Q: A glutamate on one target helix is modelled hydrogen-bonding to the backbone of an antibody loop. The target is a Brachyspira thermonuclease family protein, possibly a single domain, and the binder is an Fv.

Target: MDGDTISYNNNLYRFIGIDAPELEQVYGKEARDYVSNLIKNSDKVSMLVSSYDIFDRILCHVLIDDVPLAYYMIEEKLAKETVLKYGDNGFSEIASNIVYLSKFQGRRKFTDPARYRRENR

Starting binder: VH: QVQLVQSGAEVRKPGASTKVSCKASGYGQLFGYIHWVRQAPGQGLEWMGIIDMLDGSTTYAQKLQGRVTMTRDTSTSTVYMELSSLRSEDTAVYYCARSNVTVYVTDWRMRYWGQGTLVTVSS VL: QSVLTQPSSVSGTPGQRVTISCSGSSSNIGANGVNWYQQLPGTAPKLLIYGNSDRRSGVPDRFSGSKSGTSASLAISGLQSEDEADYYCAARDSIRNIAVFGGGTKLTVL

Backbone model:
Amino acid sequence: MDGDTISYNNNLYRFIGIDAPELEQVYGKEARDYVSNLIKNSDKVSMLVSSYDIFDRILCHVLIDDVPLAYYMIEEKLAKETVLKYGDNGFSEIASNIVYLSKFQGRRKFTDPARYRRENR
Amino acid sequence: QVQLVQSGAEVRKPGASTKVSCKASGYGQLFGYIHWVRQAPGQGLEWMGIIDMLDGSTTYAQKLQGRVTMTRDTSTSTVYMELSSLRSEDTAVYYCARSNVTVYVTDWRMRYWGQGTLVTVSS
Amino acid sequence: QSVLTQPSSVSGTPGQRVTISCSGSSSNIGANGVNWYQQLPGTAPKLLIYGNSDRRSGVPDRFSGSKSGTSASLAISGLQSEDEADYYCAARDSIRNIAVFGGGTKLTVL
């Protein structure tokens, strides 16, 4: 997996409201390892499912002990928010917090993941 | 690992103020809630108040309204609790404790606790 | 006087099952999840049970929590000497937007 997509039980899950570096990108492994450590140190991991994208990925918020994973990723500067461009995906409070947390961040550590994906696909 | 480390023990005179610090390390420094809970010698836990790390908003126990102030410094991941007009019954161990911002805002589970700070109020 | 009512003490012998009750109101226990804290002598409280019945990682399954209406209960089966501690229930109060604690229960293992 990379920092914003996971594979589980033959399904692909895409994290809502953020975009993380691709695995091959600078900090892609750091983002993945950070997510893995959060999961390892949690009591419970769950999901809030929004919908499916055109590639049949499950659009969701992953919850670490009921806390959206996105909050941690934005705080650590391991993801950029996508809420302002793409909206709240039906979770307005989570989206507001993602935007608010992103205002306290400096420049992200990595190339825009969407541009990276285009350039290396 | 999330850790909360508090400032050291203090001795104060009645009428003075005390300001106890609580420095967080580990995940989730810019969001979540810090609670302050005190425990007088031989007594139970008494909730004092909460500060929201996202926006700095606070809610205090009614008994302490007007005497307690909680603030945050996001650059140092530190929360402060100031209690003024101290009385002998304010002698207690003061704990900071952290609960997360969850999608189920139902229980304020205080998962992480500081080591406690003894504040003694005596003449 | 605590907002949530707990017995001041309970006791049991090793291997017994004991319960600690916690009584509140519709605005706290009735509306919100109940948390239980264990406090060993000379230490900070430690979250044991949250959301009425969920165990924190590392808490033995002989600890269980439940809620009915405005009352909650912590049960400890297979009692062990290291369970001797003070136990506190807590909940958010939705009307006052505060946290409330029980008065605490001293568990003695005989």

How should I read the trials?

A: That glutamate is E75. Target residues have no prefix, while H: and L: mark the binder's heavy and light chains, each numbered sequentially. No binder here has been made or assayed; structures and outcomes alike are predictions. Each trial is compared with the reference, the best design so far.

Q: H:Y27 rests against Y34, L38 and Y72, and H:F31 against Y71, Y72, E75 and L101. How does H:Y27->A with H:F31->Q look for binding?

A: Unremarkable, with predicted binding about unchanged. Alanine keeps only Y72, glutamine only Y71, and H:G28 loses its backbone hydrogen bond to E75. The contacts don't explain why these losses are tolerated.

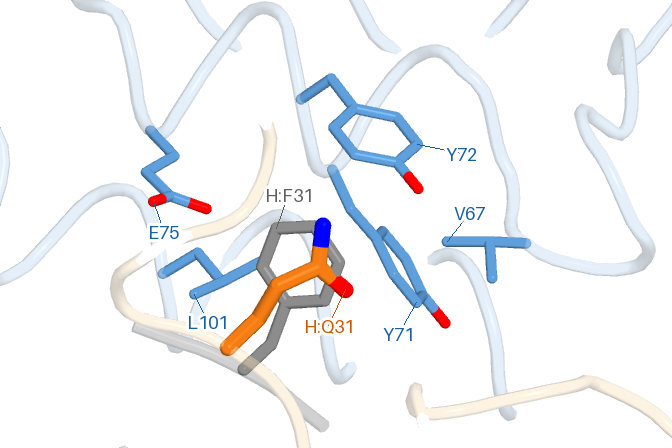
H:F31->Q near Y71, Y72, E75 and L101, with the old side chain gray, the new orange and target residues blue. These views use one predicted model apiece and draw its polar contacts as dashes; a bond that most other predictions lack is treated as absent in the text.

Q: H:R111 forms a salt bridge with D43 and touches D65. Sort H:R111->L, plus H:G28->D and H:F31->Y beside E75, into a bin: stronger, weaker or no change.

A: Weaker, by prediction. No reliable pose emerges, and this trial cannot separate the mutations.

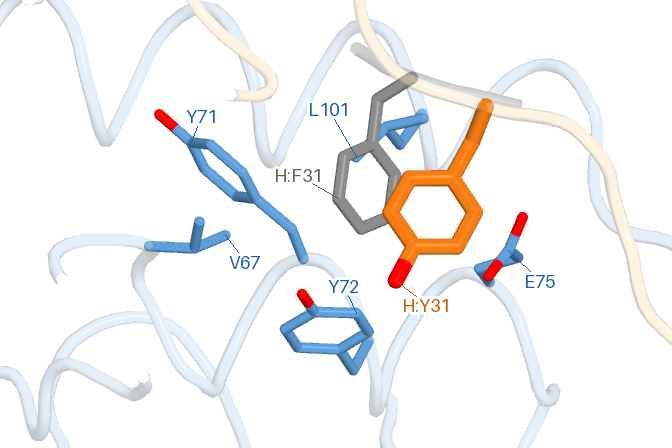
H:F31->Y laid onto the earlier pose, near Y71, Y72 and E75.

Q: Would you keep or drop H:Y27->W, where tyrosine meets Y34, L38 and Y72?

A: Either way; computed binding hardly shifts. Tryptophan retains those neighbours and reaches N41, so extra ring surface apparently adds little here.

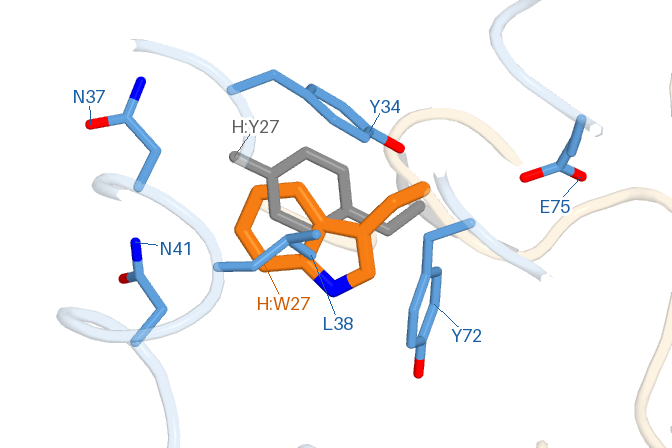
H:Y27->W among Y34, L38, N41 and Y72.

Q: H:L30 leans on E75 and hydrogen-bonds to it through the backbone. Should I prioritize H:L30->R?

A: No particular reason to; expected binding is similar. Arginine preserves both interactions and adds F104. A backbone bond can plausibly survive many side-chain swaps.

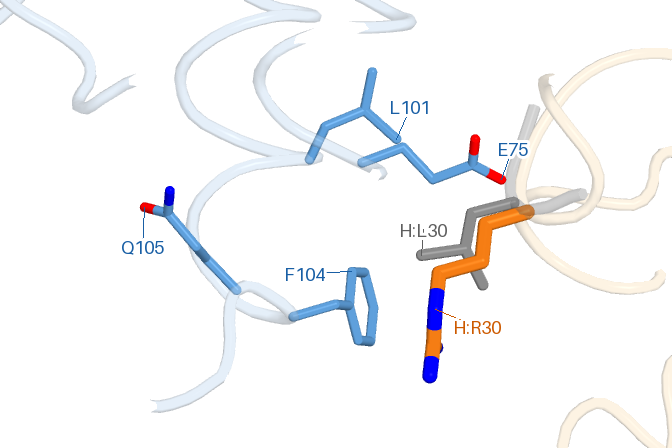
H:L30->R with E75, L101, F104 and Q105.

Q: H:L54 contacts N97, Y100 and L101. H:V103 nestles among L48, L63, P68 and I94, pairing backbones with D66. Framework residue L:Y50 grazes D43. How do H:L54->I, H:V103->N and L:Y50->I look together?

A: Poor; predicted binding deteriorates, with no trustworthy pose. Putting polar asparagine in a hydrophobic pocket is a likely cost, though that mutation isn't isolated.

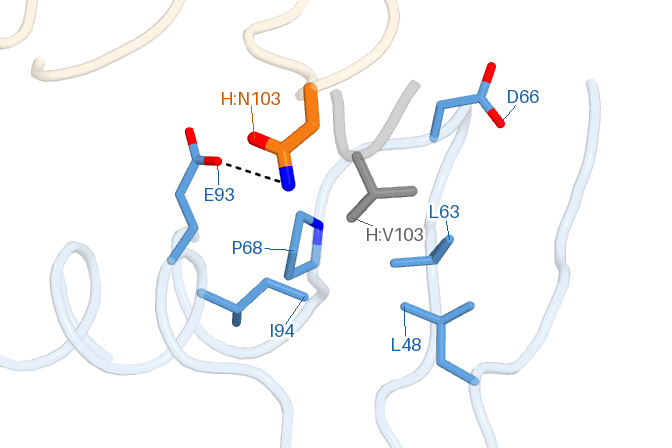
H:V103->N among L48, L63, P68 and I94.

Q: Which bin takes H:L30->M, replacing the leucine against E75?

A: No change in modelled binding. Methionine makes the same contact and backbone bond, again suggesting that the side chain matters little.

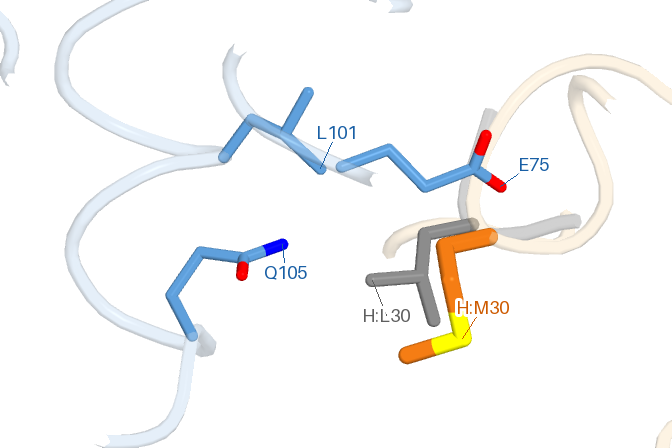
H:L30->M beside E75, L101 and Q105.

Q: H:Y104 lies against D66. Would you keep H:Y104->K, combined with H:L30->F and H:F31->S on the E75 side?

A: Either way; predicted binding holds level. Phenylalanine preserves the E75 interactions, while serine hydrogen-bonds to E75 and touches L101. Lysine forms a salt bridge with D66 but approaches the positive K44. H:L54 gains F104 and loses its backbone bond to Y100. Gains and losses may cancel.

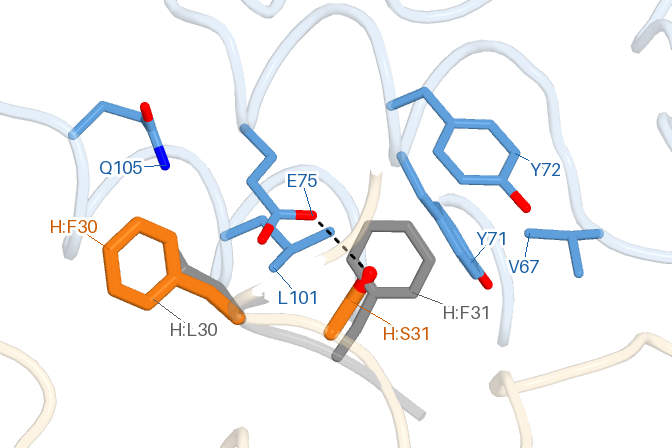
H:F31->S and H:L30->F near Y71, E75 and L101.

Q: H:T102 and H:Y104 both touch D66, and H:R111 pairs with D43. Does H:T102->Q with H:Y104->G and H:R111->Y deserve priority?

A: No; computed binding falls, and the pose is uncertain. Glycine might loosen CDR-H3, but no single mutation can be blamed.

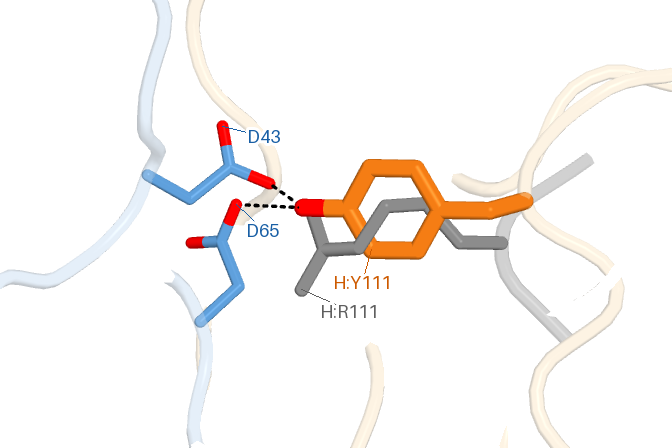
H:R111->Y beside D43 and D65.

Q: L:D54 only brushes K44. How does L:D54->E look?

A: Unremarkable; expected binding stays put. Glutamate finds no lasting contact, and there is probably little to lose.

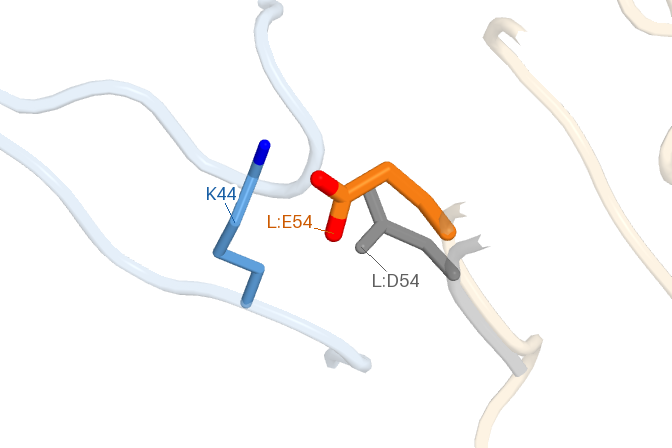
L:D54->E near K44.

Q: The backbone of H:G28 bonds to E75. Where would you sort H:G28->D alone?

A: Among the predicted weaker binders. There is no dependable pose, but repulsion between aspartate and E75 is plausible. This mutation could also account for the earlier loss that includes it.

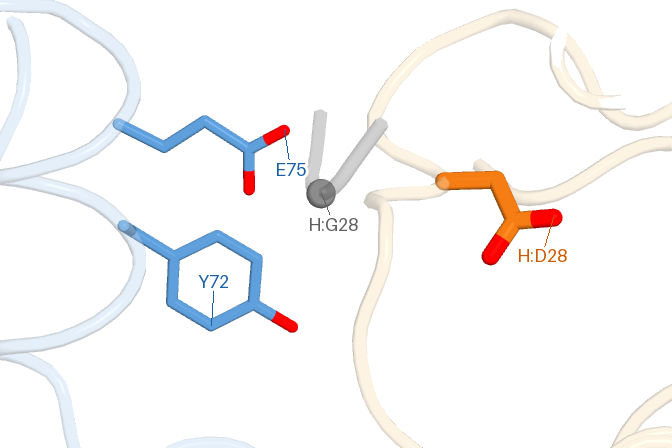
H:G28->D beside Y72 and E75.

Q: Keep or drop H:G28->N, H:F31->I and H:R111->F, which replace that glycine, the ring against Y71 and Y72, and the salt-bridge partner of D43?

A: Drop it; modelled binding suffers. With the binder's placement unresolved, contacts cannot say why.

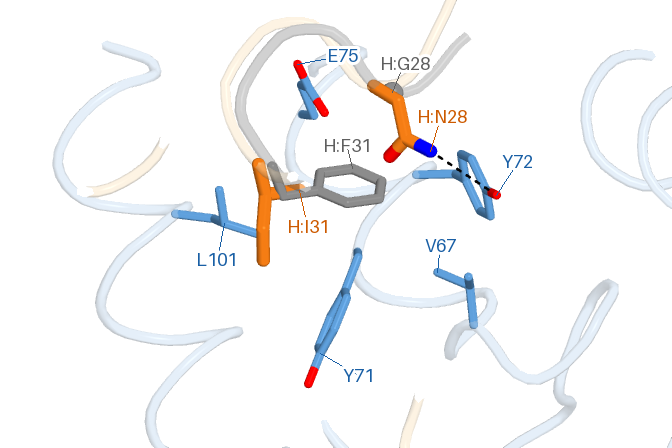
H:F31->I and H:G28->N near Y71, Y72 and E75.

Q: Should I prioritize H:G28->R and H:L30->R, at positions bonded to E75, together with H:Y104->D, which replaces the ring against D66?

A: No particular reason to; predicted binding is much the same. H:R28 skims E75 and E76, H:R30 keeps its backbone bond, and H:D104 has no stable partner. H:Y27 loses L38, H:Q29 loses its E75 bond, and H:F31 trades Y72 for N97. Glycine thus seems dispensable at H:28, where charge may matter more than size.

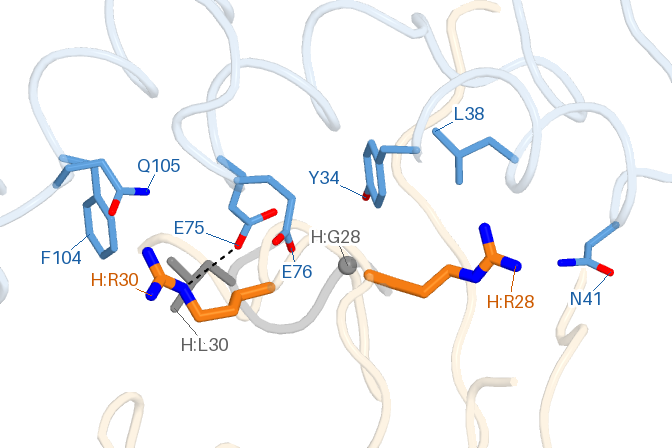
H:L30->R and H:G28->R near E75, E76 and F104, with the old binder laid onto the new pose.

Q: L:S57 makes a backbone hydrogen bond to D43, as H:L30 does to E75. How does H:L30->N with L:S57->N look?

A: Unremarkable, with computed binding level. Both bonds persist, and L:N57 also rests on D43 and bonds to the S42 backbone. Such polar additions may merely replace bonds to water. The starting design remains the reference.

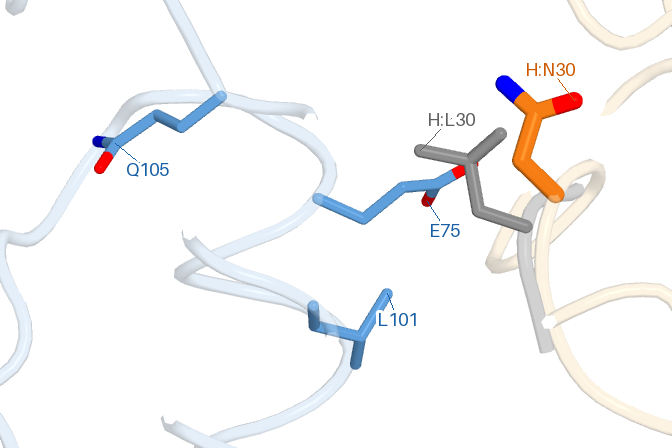
H:L30->N with E75, L101 and Q105.

Q: Which bin fits H:G28->A with H:L54->I? The glycine bonds to E75; the leucine touches N97, Y100 and L101, with a backbone bond to Y100.

A: Stronger binder, as predicted, and this becomes the reference. Alanine has no steady contact. Isoleucine meets Y100, L101 and F104, without the Y100 bond. CDR-H1 rearranges its contacts: H:F31 gains a backbone bond to E75 as H:Q29 loses its own, H:Q29 takes over Y72 from H:Y27 and H:F31, and H:Y27 reaches N37.

The loops may sit better on the helices, though neither mutation earns sole credit. H:L54->I now looks a less likely cause of the earlier loss that includes it.

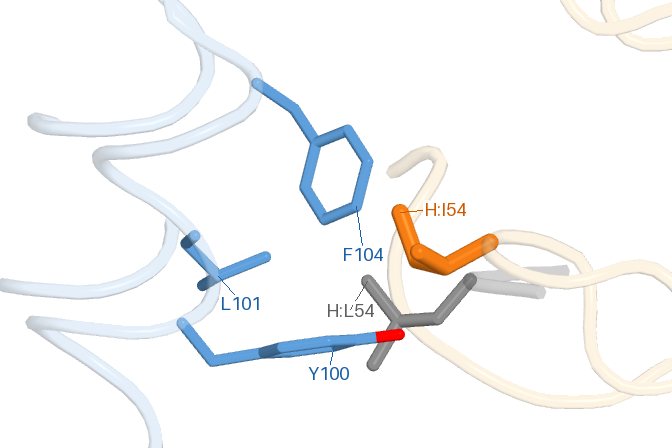
H:L54->I near Y100, L101 and F104, with the old binder laid onto the new pose.

Q: In this reference, H:Q29 touches Y72, H:G32 has no steady partner, and H:R111 forms salt bridges with D43 and D65. Would you keep H:Q29->N with H:G32->V and H:R111->W?

A: Keep it; predicted binding improves, so all three join the reference. Asparagine restores a backbone bond to E75, valine makes no lasting contact, and tryptophan lies against D43 and D65 without the salt bridges. H:A28 settles against Y72 and H:R109 against D66, while H:Y27 leaves N37 and L:R56 loses a salt bridge to D43. Better shape fit may outweigh the lost charge pairs, but the individual contributions are unknown.

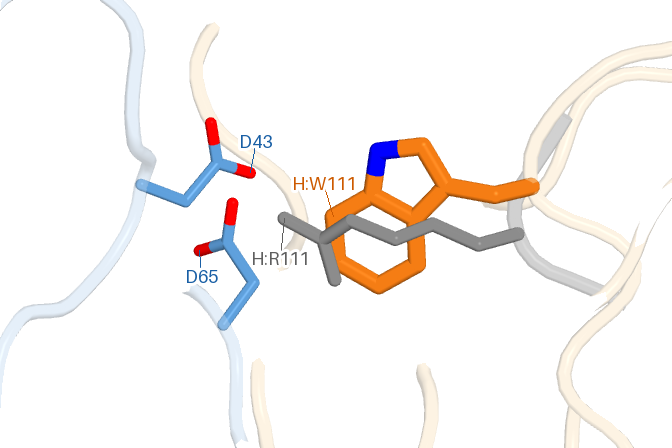
H:R111->W beside D43 and D65.

Q: H:Y104 still rests on D66. Should I prioritize H:Y104->N?

A: Yes; expected binding rises, and the mutation carries forward. Asparagine only grazes L48, while H:V105 now meets D66. H:R109 stops packing against D66, and L:S57 against D43, though their polar bonds remain. A small, neutral side chain may let CDR-H3 settle better. Lysine, aspartate and glycine appear here only alongside other mutations, so they offer no clean comparison.

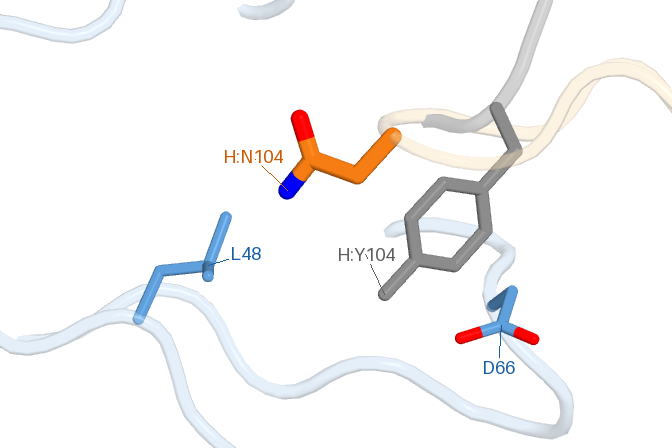
H:Y104->N near L48 and D66.

Q: Which design is best overall?

A: The one carrying H:G28->A, H:Q29->N, H:G32->V, H:L54->I, H:Y104->N and H:R111->W. It is predicted to bind far better than the start, with moderate confidence in the modelled interface.

Its sequence: VH: QVQLVQSGAEVRKPGASTKVSCKASGYANLFVYIHWVRQAPGQGLEWMGIIDMIDGSTTYAQKLQGRVTMTRDTSTSTVYMELSSLRSEDTAVYYCARSNVTVNVTDWRMWYWGQGTLVTVSS VL: QSVLTQPSSVSGTPGQRVTISCSGSSSNIGANGVNWYQQLPGTAPKLLIYGNSDRRSGVPDRFSGSKSGTSASLAISGLQSEDEADYYCAARDSIRNIAVFGGGTKLTVL

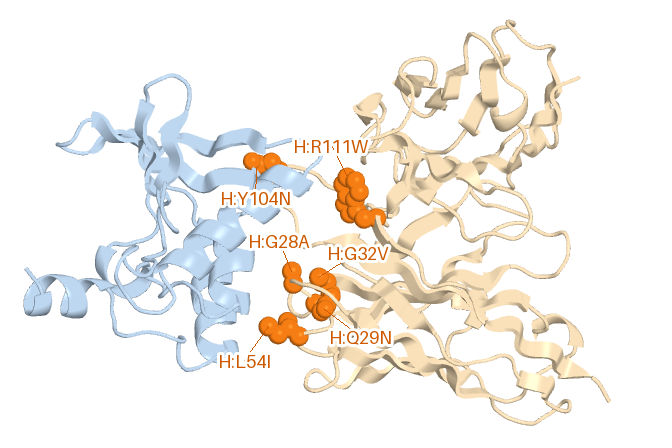
The final complex, with the target pale blue, the binder pale orange and changed side chains as orange spheres.

Q: What does this target want from a binder?

A: On the helices, the predictions favor a CDR-H1 that offers its backbone to E75 from H:29 through H:31. Side chains can vary at H:27 and especially H:30. The best design places phenylalanine at H:31 against Y71, N97 and L101, alanine at H:28 against Y72, and isoleucine at H:54 against Y100 and F104.

Around D66, they favor a hydrophobic H:V103 that pairs backbones with it and nestles against L63, P68 and I94. H:T102 and H:V105 flank D66, H:R109 supplies the opposite charge, and asparagine is preferred to tyrosine at H:104. Tryptophan at H:111 can cover D43, at least with its companion mutations.

They argue against aspartate at H:28 and, less firmly, a polar residue at H:103. Added contacts alone are no assurance of better predicted binding.